# Reshaping a minibinder against a CesT family chaperone

The starting design was a 90-residue minibinder that laid a strand along a sheet edge of its target, a CesT family type III secretion chaperone from Desulfovibrio, while its helices rested against nearby loops. All structures and binding outcomes here came from computation, not experiment.

Target sequence: MQSIANIIAKFGANIGIDGLETENGVCTLQFDEVTVTLECGENDDTLYLYSRVCGLPEGDADKLALYGLLLELDSFYKGTDGGVLGIEPLLDAVTYTRRLPLEHLDETILDRQMDRHVDTVESLRASIAQLREQAATPQAAAETGWNDGMLRI

Starting design: SLEPLSDEEWKELNKLAQEIREVMRQGPSPENKKRVRELLKEIADKFEGKDLYKQSSKYEYGGKPIRVGFYPFLDSLTLDELIELFKKNQ

In silico complex, binder last:
């Protein structure tokens, strides 16, 4: 029965932001290094949370590796906690989005979902950073051949 | 230290952000990508030296206040990061 505007205002009050409201149906919050945008759906019956996860690398090989990881993490939601990954070509960015229907949504549920959203973005960034580290590291591991050969044999 | 945004500057920033949002809704194209980059550069130029966050929370998350920003930034890109992005893409 609560409007999305009332839910956002109550959520804001709980985190110490008086008068939190949307501008043209949008509200953007920064939690440490994670920025989350809240957007009201057209019929005011859905709240979307979305974030930029990271930028795209410049090289095609690095893009291919990244896109493979993103598809794997999206598979059965195993790395996305029920949200979805995407590529926004206009911003050259990886995106992460959660959909919250208004039915039974309140400020307590929004608080919990926001925590999960932020935690998932941090986890996604960590997985991508590990992928990039592994791409840089295999060359060094191959150069120490003895240890690499022993572990593989 | 960065200067705070006035109410008028906040409205102008959100107007530019809304223009970016509208271009993004039209879908990807070289023209739309160029337009988004132009609007981001306009934001970077117009608000040089300004703090692009409207307000901060009284309470902290992870040891830092939660800050109210503007659409369409999906991440915590600063004005300096925007400027550097456009230098590299020219």
């Amino acid at each position: 029965m609560q409007s999305i505007a009332n839910i956002i205002a109550k959520f804001g009050a709980n985190i110490g932001i008086d008068g939190l409201e949307t501008e043209n149906g949008v509200c953007t919050l920064q939690f440490d290094e994670v920025t989350v945008t809240l957007e009201c759906g057209e019929n005011d019956d859905t709240l979307y949370l979305y974030s930029r996860v990271c930028g795209l690398p410049e090289g095609d090989a690095d893009k291919l590796a990244l896109y493979g990881l993103l598809l794997e993490l999206d598979s059965f939601y195993k790395g996305t906690d029920g949200g979805v990954l995407g590529i926004e070509p206009l911003l050259d960015a990886v995106t992460y989005t959660r959909r919250l229907p208004l039915e039974h949504l309140d400020e307590t549920i929004l608080d919990r979902q926001m925590d999960r959203h932020v935690d998932t973005v941090e986890s996604l960034r960590a997985s991508i950073a590990q992928l990039r580290e592994q791409a840089a590291t295999p060359q060094a591991a191959a150069e120490t051949g003895w240890n690499d050969g022993m572990l593989r044999i | 230290s960065l200067e705070p945004l006035s109410d008028e500057e906040w409205k102008e920033l959100n107007k530019l952000a809304q223009e970016i949002r509208e271009v993004m809704r039209q879908g990807p194209s070289p023209e739309n990508k160029k337009r988004v980059r132009e609007l981001l550069k306009e934001i970077a130029d117009k608000f040089e030296g300004k703090d692009l966050y409207k307000q901060s929370s009284k309470y902290e998350y992870g040891g830092k206040p939660i800050r109210v920003g503007f659409y369409p930034f999906l991440d915590s890109l600063t004005l300096d990061e925007l400027i550097e992005l456009f230098k590299k893409n020219q």

Binder R67 and G69 formed backbone hydrogen bonds with target Q30 and T28, and binder I66 and V68 covered a hydrophobic patch around target I17 and L29. Binder M24, K33 and V36 gathered around target L90.

Each round modified the best design so far, and its substitutions were kept only if it ranked higher. Below, residues belong to the binder unless marked as the target's.

## The helices and the sheet edge

In round 1, K33->H/S57->T was predicted to be strongly deleterious. K33 had touched target L90 and formed a salt bridge with target D92, while S57 lay against target I17. The variant could not be placed reliably, so a lost charge pair is only a possible explanation.

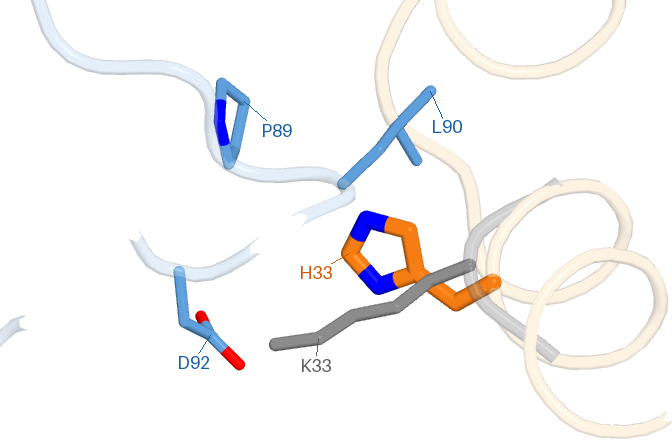
K33->H is overlaid on the earlier pose, with the old side chain gray, the new one orange, and target P89, L90 and D92 blue. Throughout, dashed lines are the polar contacts of just the one model drawn; the text counts only contacts that most of the models share.

Round 2, Y71->F/S76->A, was predicted to be neutral. The ring traded target V26 for T28, and position 76 gave up a marginal contact with target T35. Neither hydroxyl appeared essential in this pose.

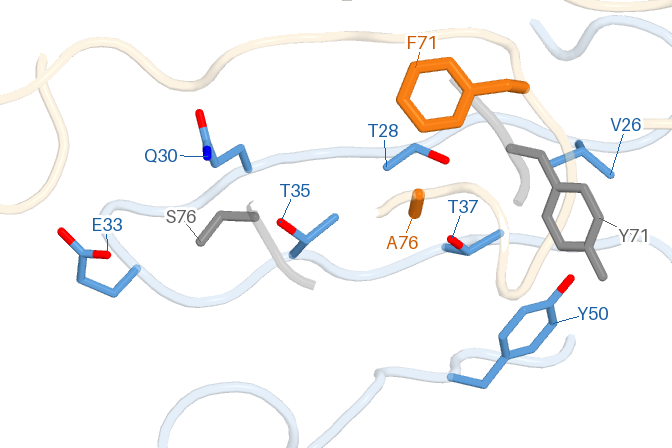
Y71->F/S76->A is shown with target V26, T28, T35 and their neighbors.

Q55->N/Y61->L ranked lower in round 3. Leucine kept target F31 and exchanged target V118 for I15, while N55 made no lasting contact. K58 also lost its backbone bond to target G16, suggesting a loosened first strand.

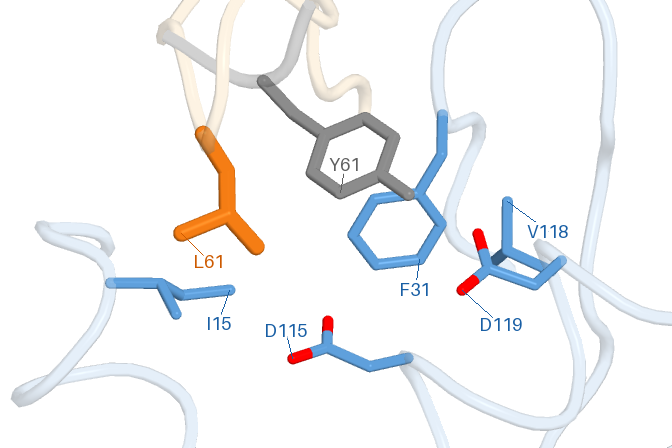
Y61->L appears among target I15, F31, D115, V118 and D119.

Round 4 tried Y53->E/K54->G, which was expected to hurt badly. Y53 had packed against and hydrogen-bonded to target Q30, and glutamate did neither. K54 had only grazed target E23, but glycine may have made its strand too flexible.

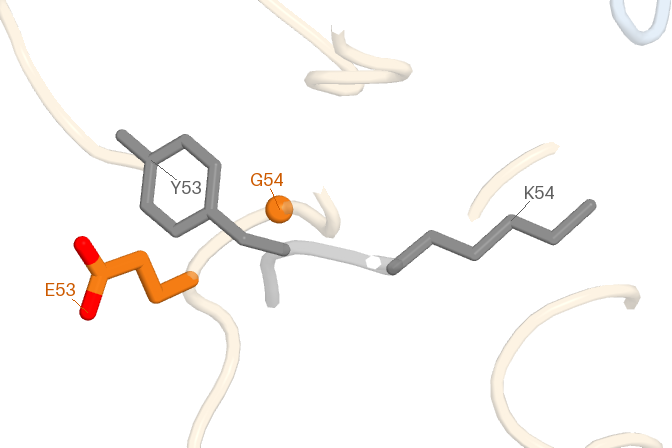
Y53->E/K54->G is shown with the old binder laid onto the new pose and no target residue in range.

In round 5, G69->V/E81->T ranked far higher and became the best design so far. The pose shifted, moving the backbone bond of position 69 from target T28 to Q30. T81 met target L91, whereas glutamate had lacked a stable partner. N14 gained a hydrogen bond to target N24, and Y53 left target Q30. Valine favors strands and may have stabilized the new pairing, but neither substitution was tested alone.

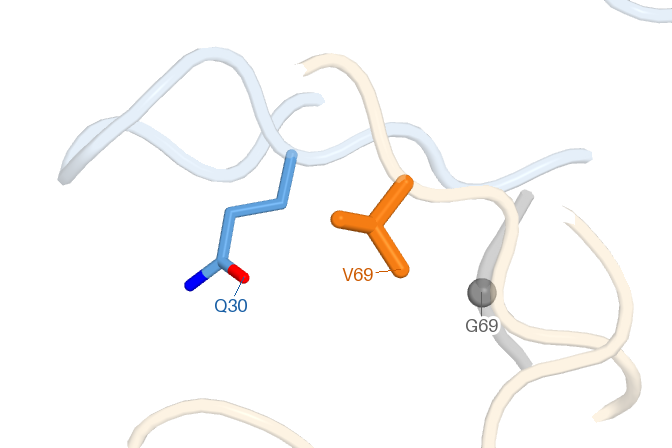
G69->V is shown beside target Q30, with the old binder laid onto the new pose.

Built on that design, G27->L/V69->Y was predicted to be neutral in round 6. Tyrosine kept the backbone bond to target Q30 and added packing there, while position 27 lost a faint contact with target L90. Position 69 seemed to tolerate either strand-friendly side chain.

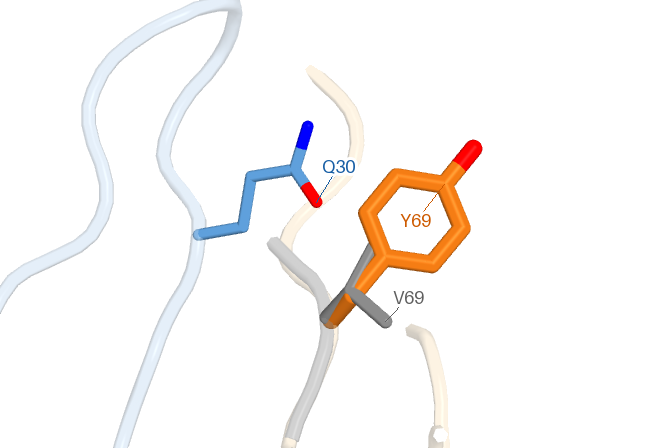
V69->Y is shown next to target Q30.

## The loops and the third helix

Round 7, L74->Y/E84->Y, was predicted to be strongly deleterious. Position 74 kept its backbone bond to target T28, but Y84 could not replace the salt bridge from E84 to target R52. That loss was a plausible cause, though added bulk at 74 may have contributed.

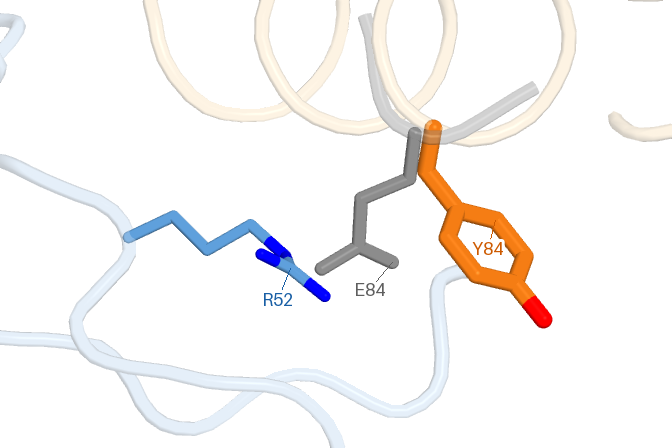
E84->Y is shown with target R52.

P28->F/L74->A ranked lower in round 8. Phenylalanine reached target L90 as well as P89, and alanine preserved the backbone bond to target T28. The cost may have arisen elsewhere, since N14 parted from target N24 and K54 lost a salt bridge to target E23.

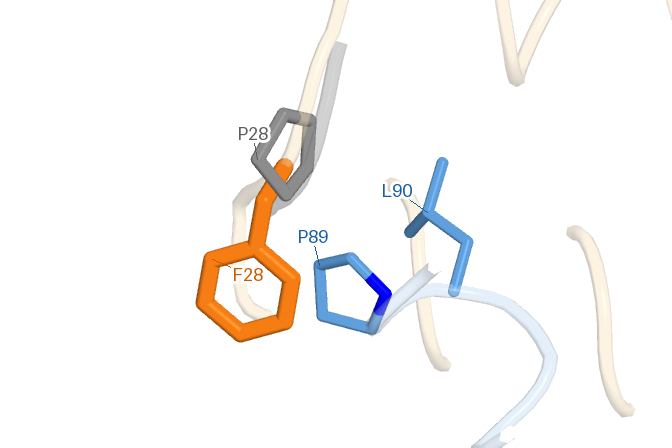
P28->F appears beside target P89 and L90.

In round 9, D75->W/T81->D was expected to hurt greatly. D75 had nestled against target T37 and Y50, hydrogen-bonding to the latter. Tryptophan instead lay against target E88, L91 and T95 in a shifted pose. D81 swapped target L91 for a salt bridge with target R52, which apparently could not offset the rearrangement.

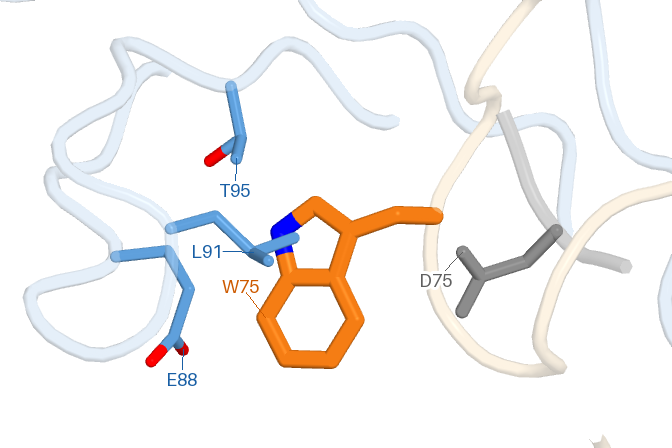
D75->W is shown with target E88, L91 and T95, with the old binder laid onto the new pose.

## The strands and their surroundings

Y53->V/P65->K was predicted to be beneficial in round 10 and became the best design so far. Position 53 had no stable target contact before or after, and K65 merely brushed target D32. However, V68 gained packing against target I15, I17 and L29. Removing a proline may have let the strand settle, although the effect could also have come from V53.

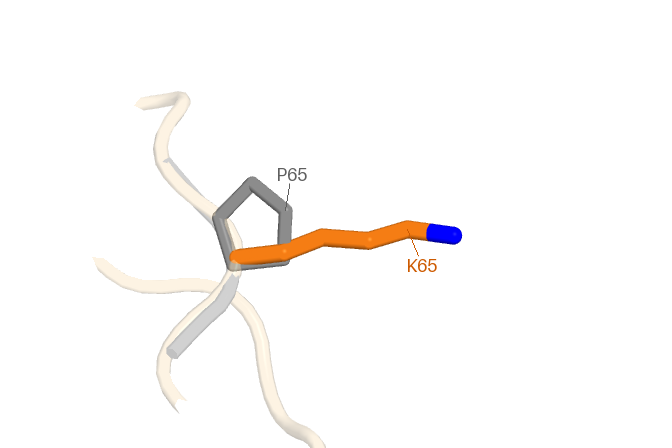
P65->K is shown with no target residue near enough to draw.

Against this new design, F70->E/D75->N ranked lower in round 11. Asparagine preserved the aspartate's contacts with target T37 and Y50. Glutamate abandoned target I17, L20 and L29, which F70 had covered, probably because a charge suits that greasy patch poorly.

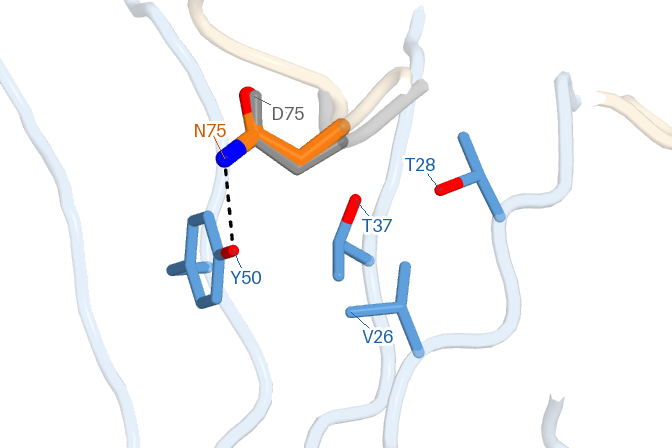
D75->N appears among target V26, T28, T37 and Y50.

Round 12, K64->R/I66->L, was expected to hurt. Unlike the lysine, arginine formed salt bridges with target D115, D119 and E122, and leucine extended from target F31 to I15 and I17. Yet N14 and Q18 both left target N24, so gains on one side may have cost contact on the other.

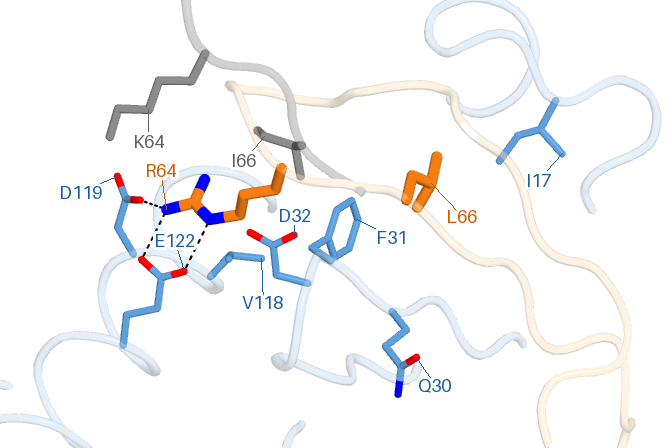
K64->R/I66->L is shown near target I17, F31, D119 and E122, with the old binder laid onto the new pose.

P28->I/D75->F ranked far lower in round 13. Isoleucine kept target P89 and added target L90. Phenylalanine still met target Y50, now bonding through backbone, but lost target T37, suggesting that a large ring fitted this polar site badly.

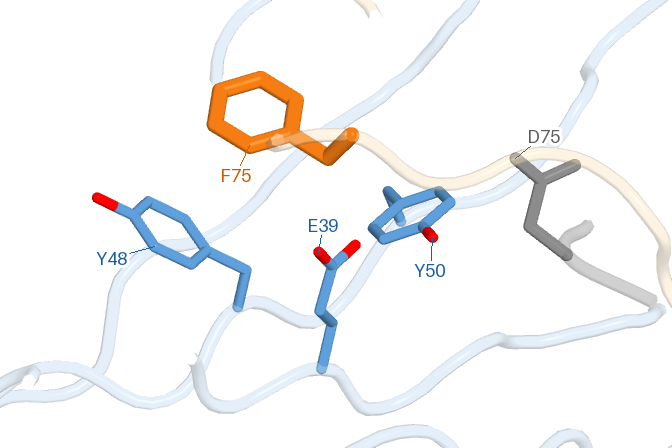
D75->F is shown with target E39, Y48 and Y50, with the old binder laid onto the new pose.

In round 14, V36->M/Y59->I was predicted to be neutral. Methionine reached target L91 in addition to L90, while isoleucine held target I15 but released F31. N32 and K33 also stopped touching target L90, so gains and losses may have balanced.

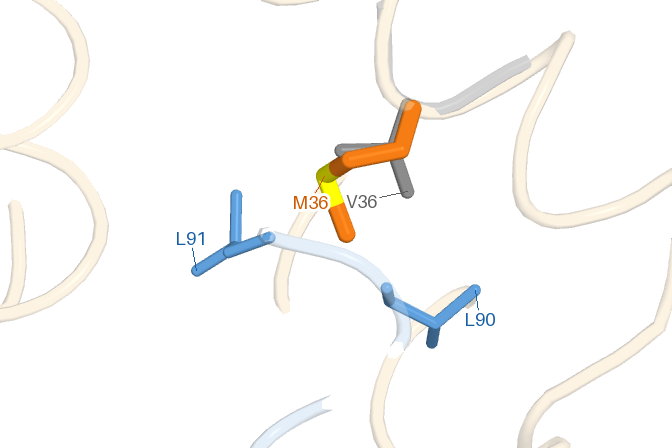
V36->M appears beside target L90 and L91.

Round 15 brought S56->V/D75->F, predicted to be strongly deleterious. Position 56 lost only a glancing contact with target I17. F75 leaned on target Y50 without the hydrogen bond or the contact with target T37. This echoed round 13 and strengthened the suspicion against bulk at 75.

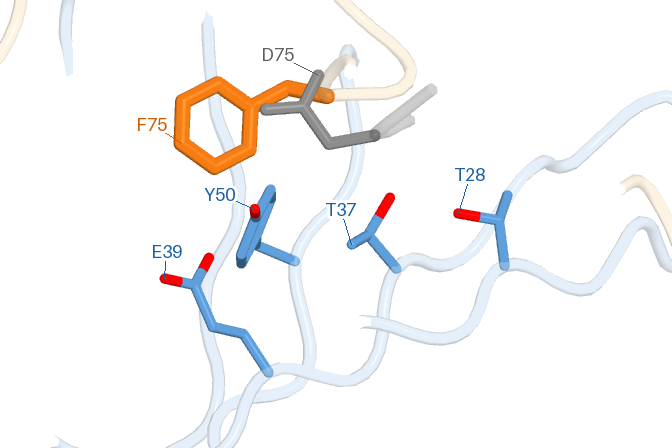
D75->F is shown among target T28, T37, E39 and Y50.

R21->Y/F70->N was expected to hurt in round 16. Tyrosine touched target V26 and replaced the salt bridge to target E39 with a hydrogen bond. Asparagine left the hydrophobic patch that F70 had covered. Either change could have been costly.

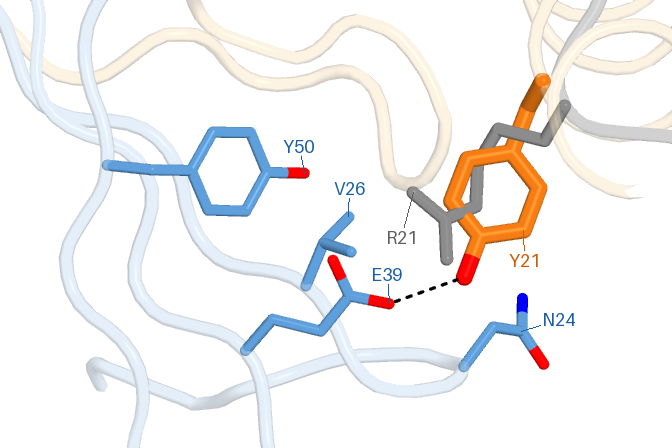
R21->Y appears with target N24, V26, E39 and Y50.

In round 17, M24->V/F70->M ranked lower. Valine retained the contacts with target E88, L90 and L91, but M70 did not hold target I17, L20 and L29. Hydrophobicity alone seemed insufficient at 70, where the ring's shape probably mattered.

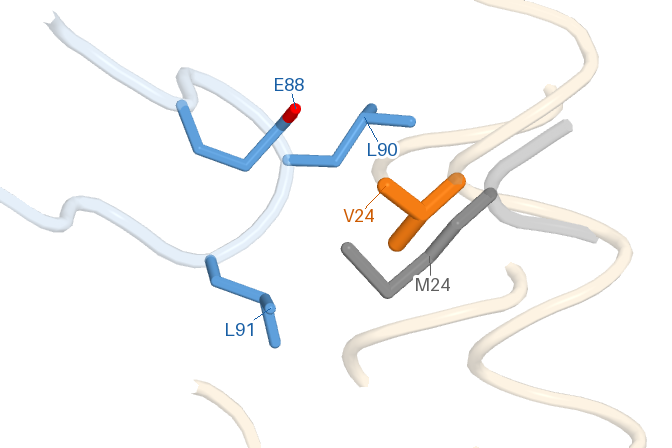
M24->V is shown against target E88, L90 and L91.

## What the target wants from a binder

The best design overall came from round 10 and carried Y53->V/P65->K/G69->V/E81->T. It ranked far higher than the start, with a confidently predicted interface.

Final design: SLEPLSDEEWKELNKLAQEIREVMRQGPSPENKKRVRELLKEIADKFEGKDLVKQSSKYEYGGKKIRVVFYPFLDSLTLDTLIELFKKNQ

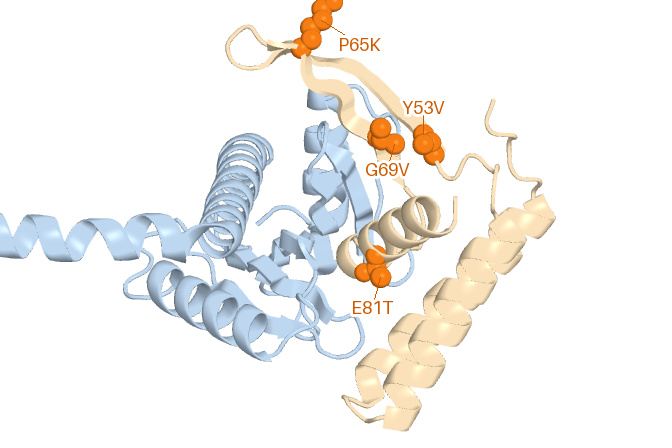
The final complex shows the target in pale blue and the binder in pale orange, with side chains that differ from the start as orange spheres.

The predictions favored a regular strand whose backbone at R67, V69 and Y71 paired with target D32, Q30 and T28. Both improvements removed a glycine or proline from that strand, though each came with another substitution. Nonpolar I66, V68 and F70 covered the patch formed by target I15, I17, L20, L29 and F31, with phenylalanine preferred at 70.

Around this core, the models favored a small polar side chain at 75 for target T37 and Y50, an acid at 84 for target R52, and basic residues at 21 and 33 for target E39 and D92. Medium-sized nonpolar side chains at 24 and 36 suited the loop around target L90.

The predictions argued against bulky aromatics at 75, giving up the ring at 70, and breaking established salt bridges. Extra contacts did not reliably improve predicted binding: after round 5, every variant that separated N14 from target N24 ranked lower, whatever it gained elsewhere.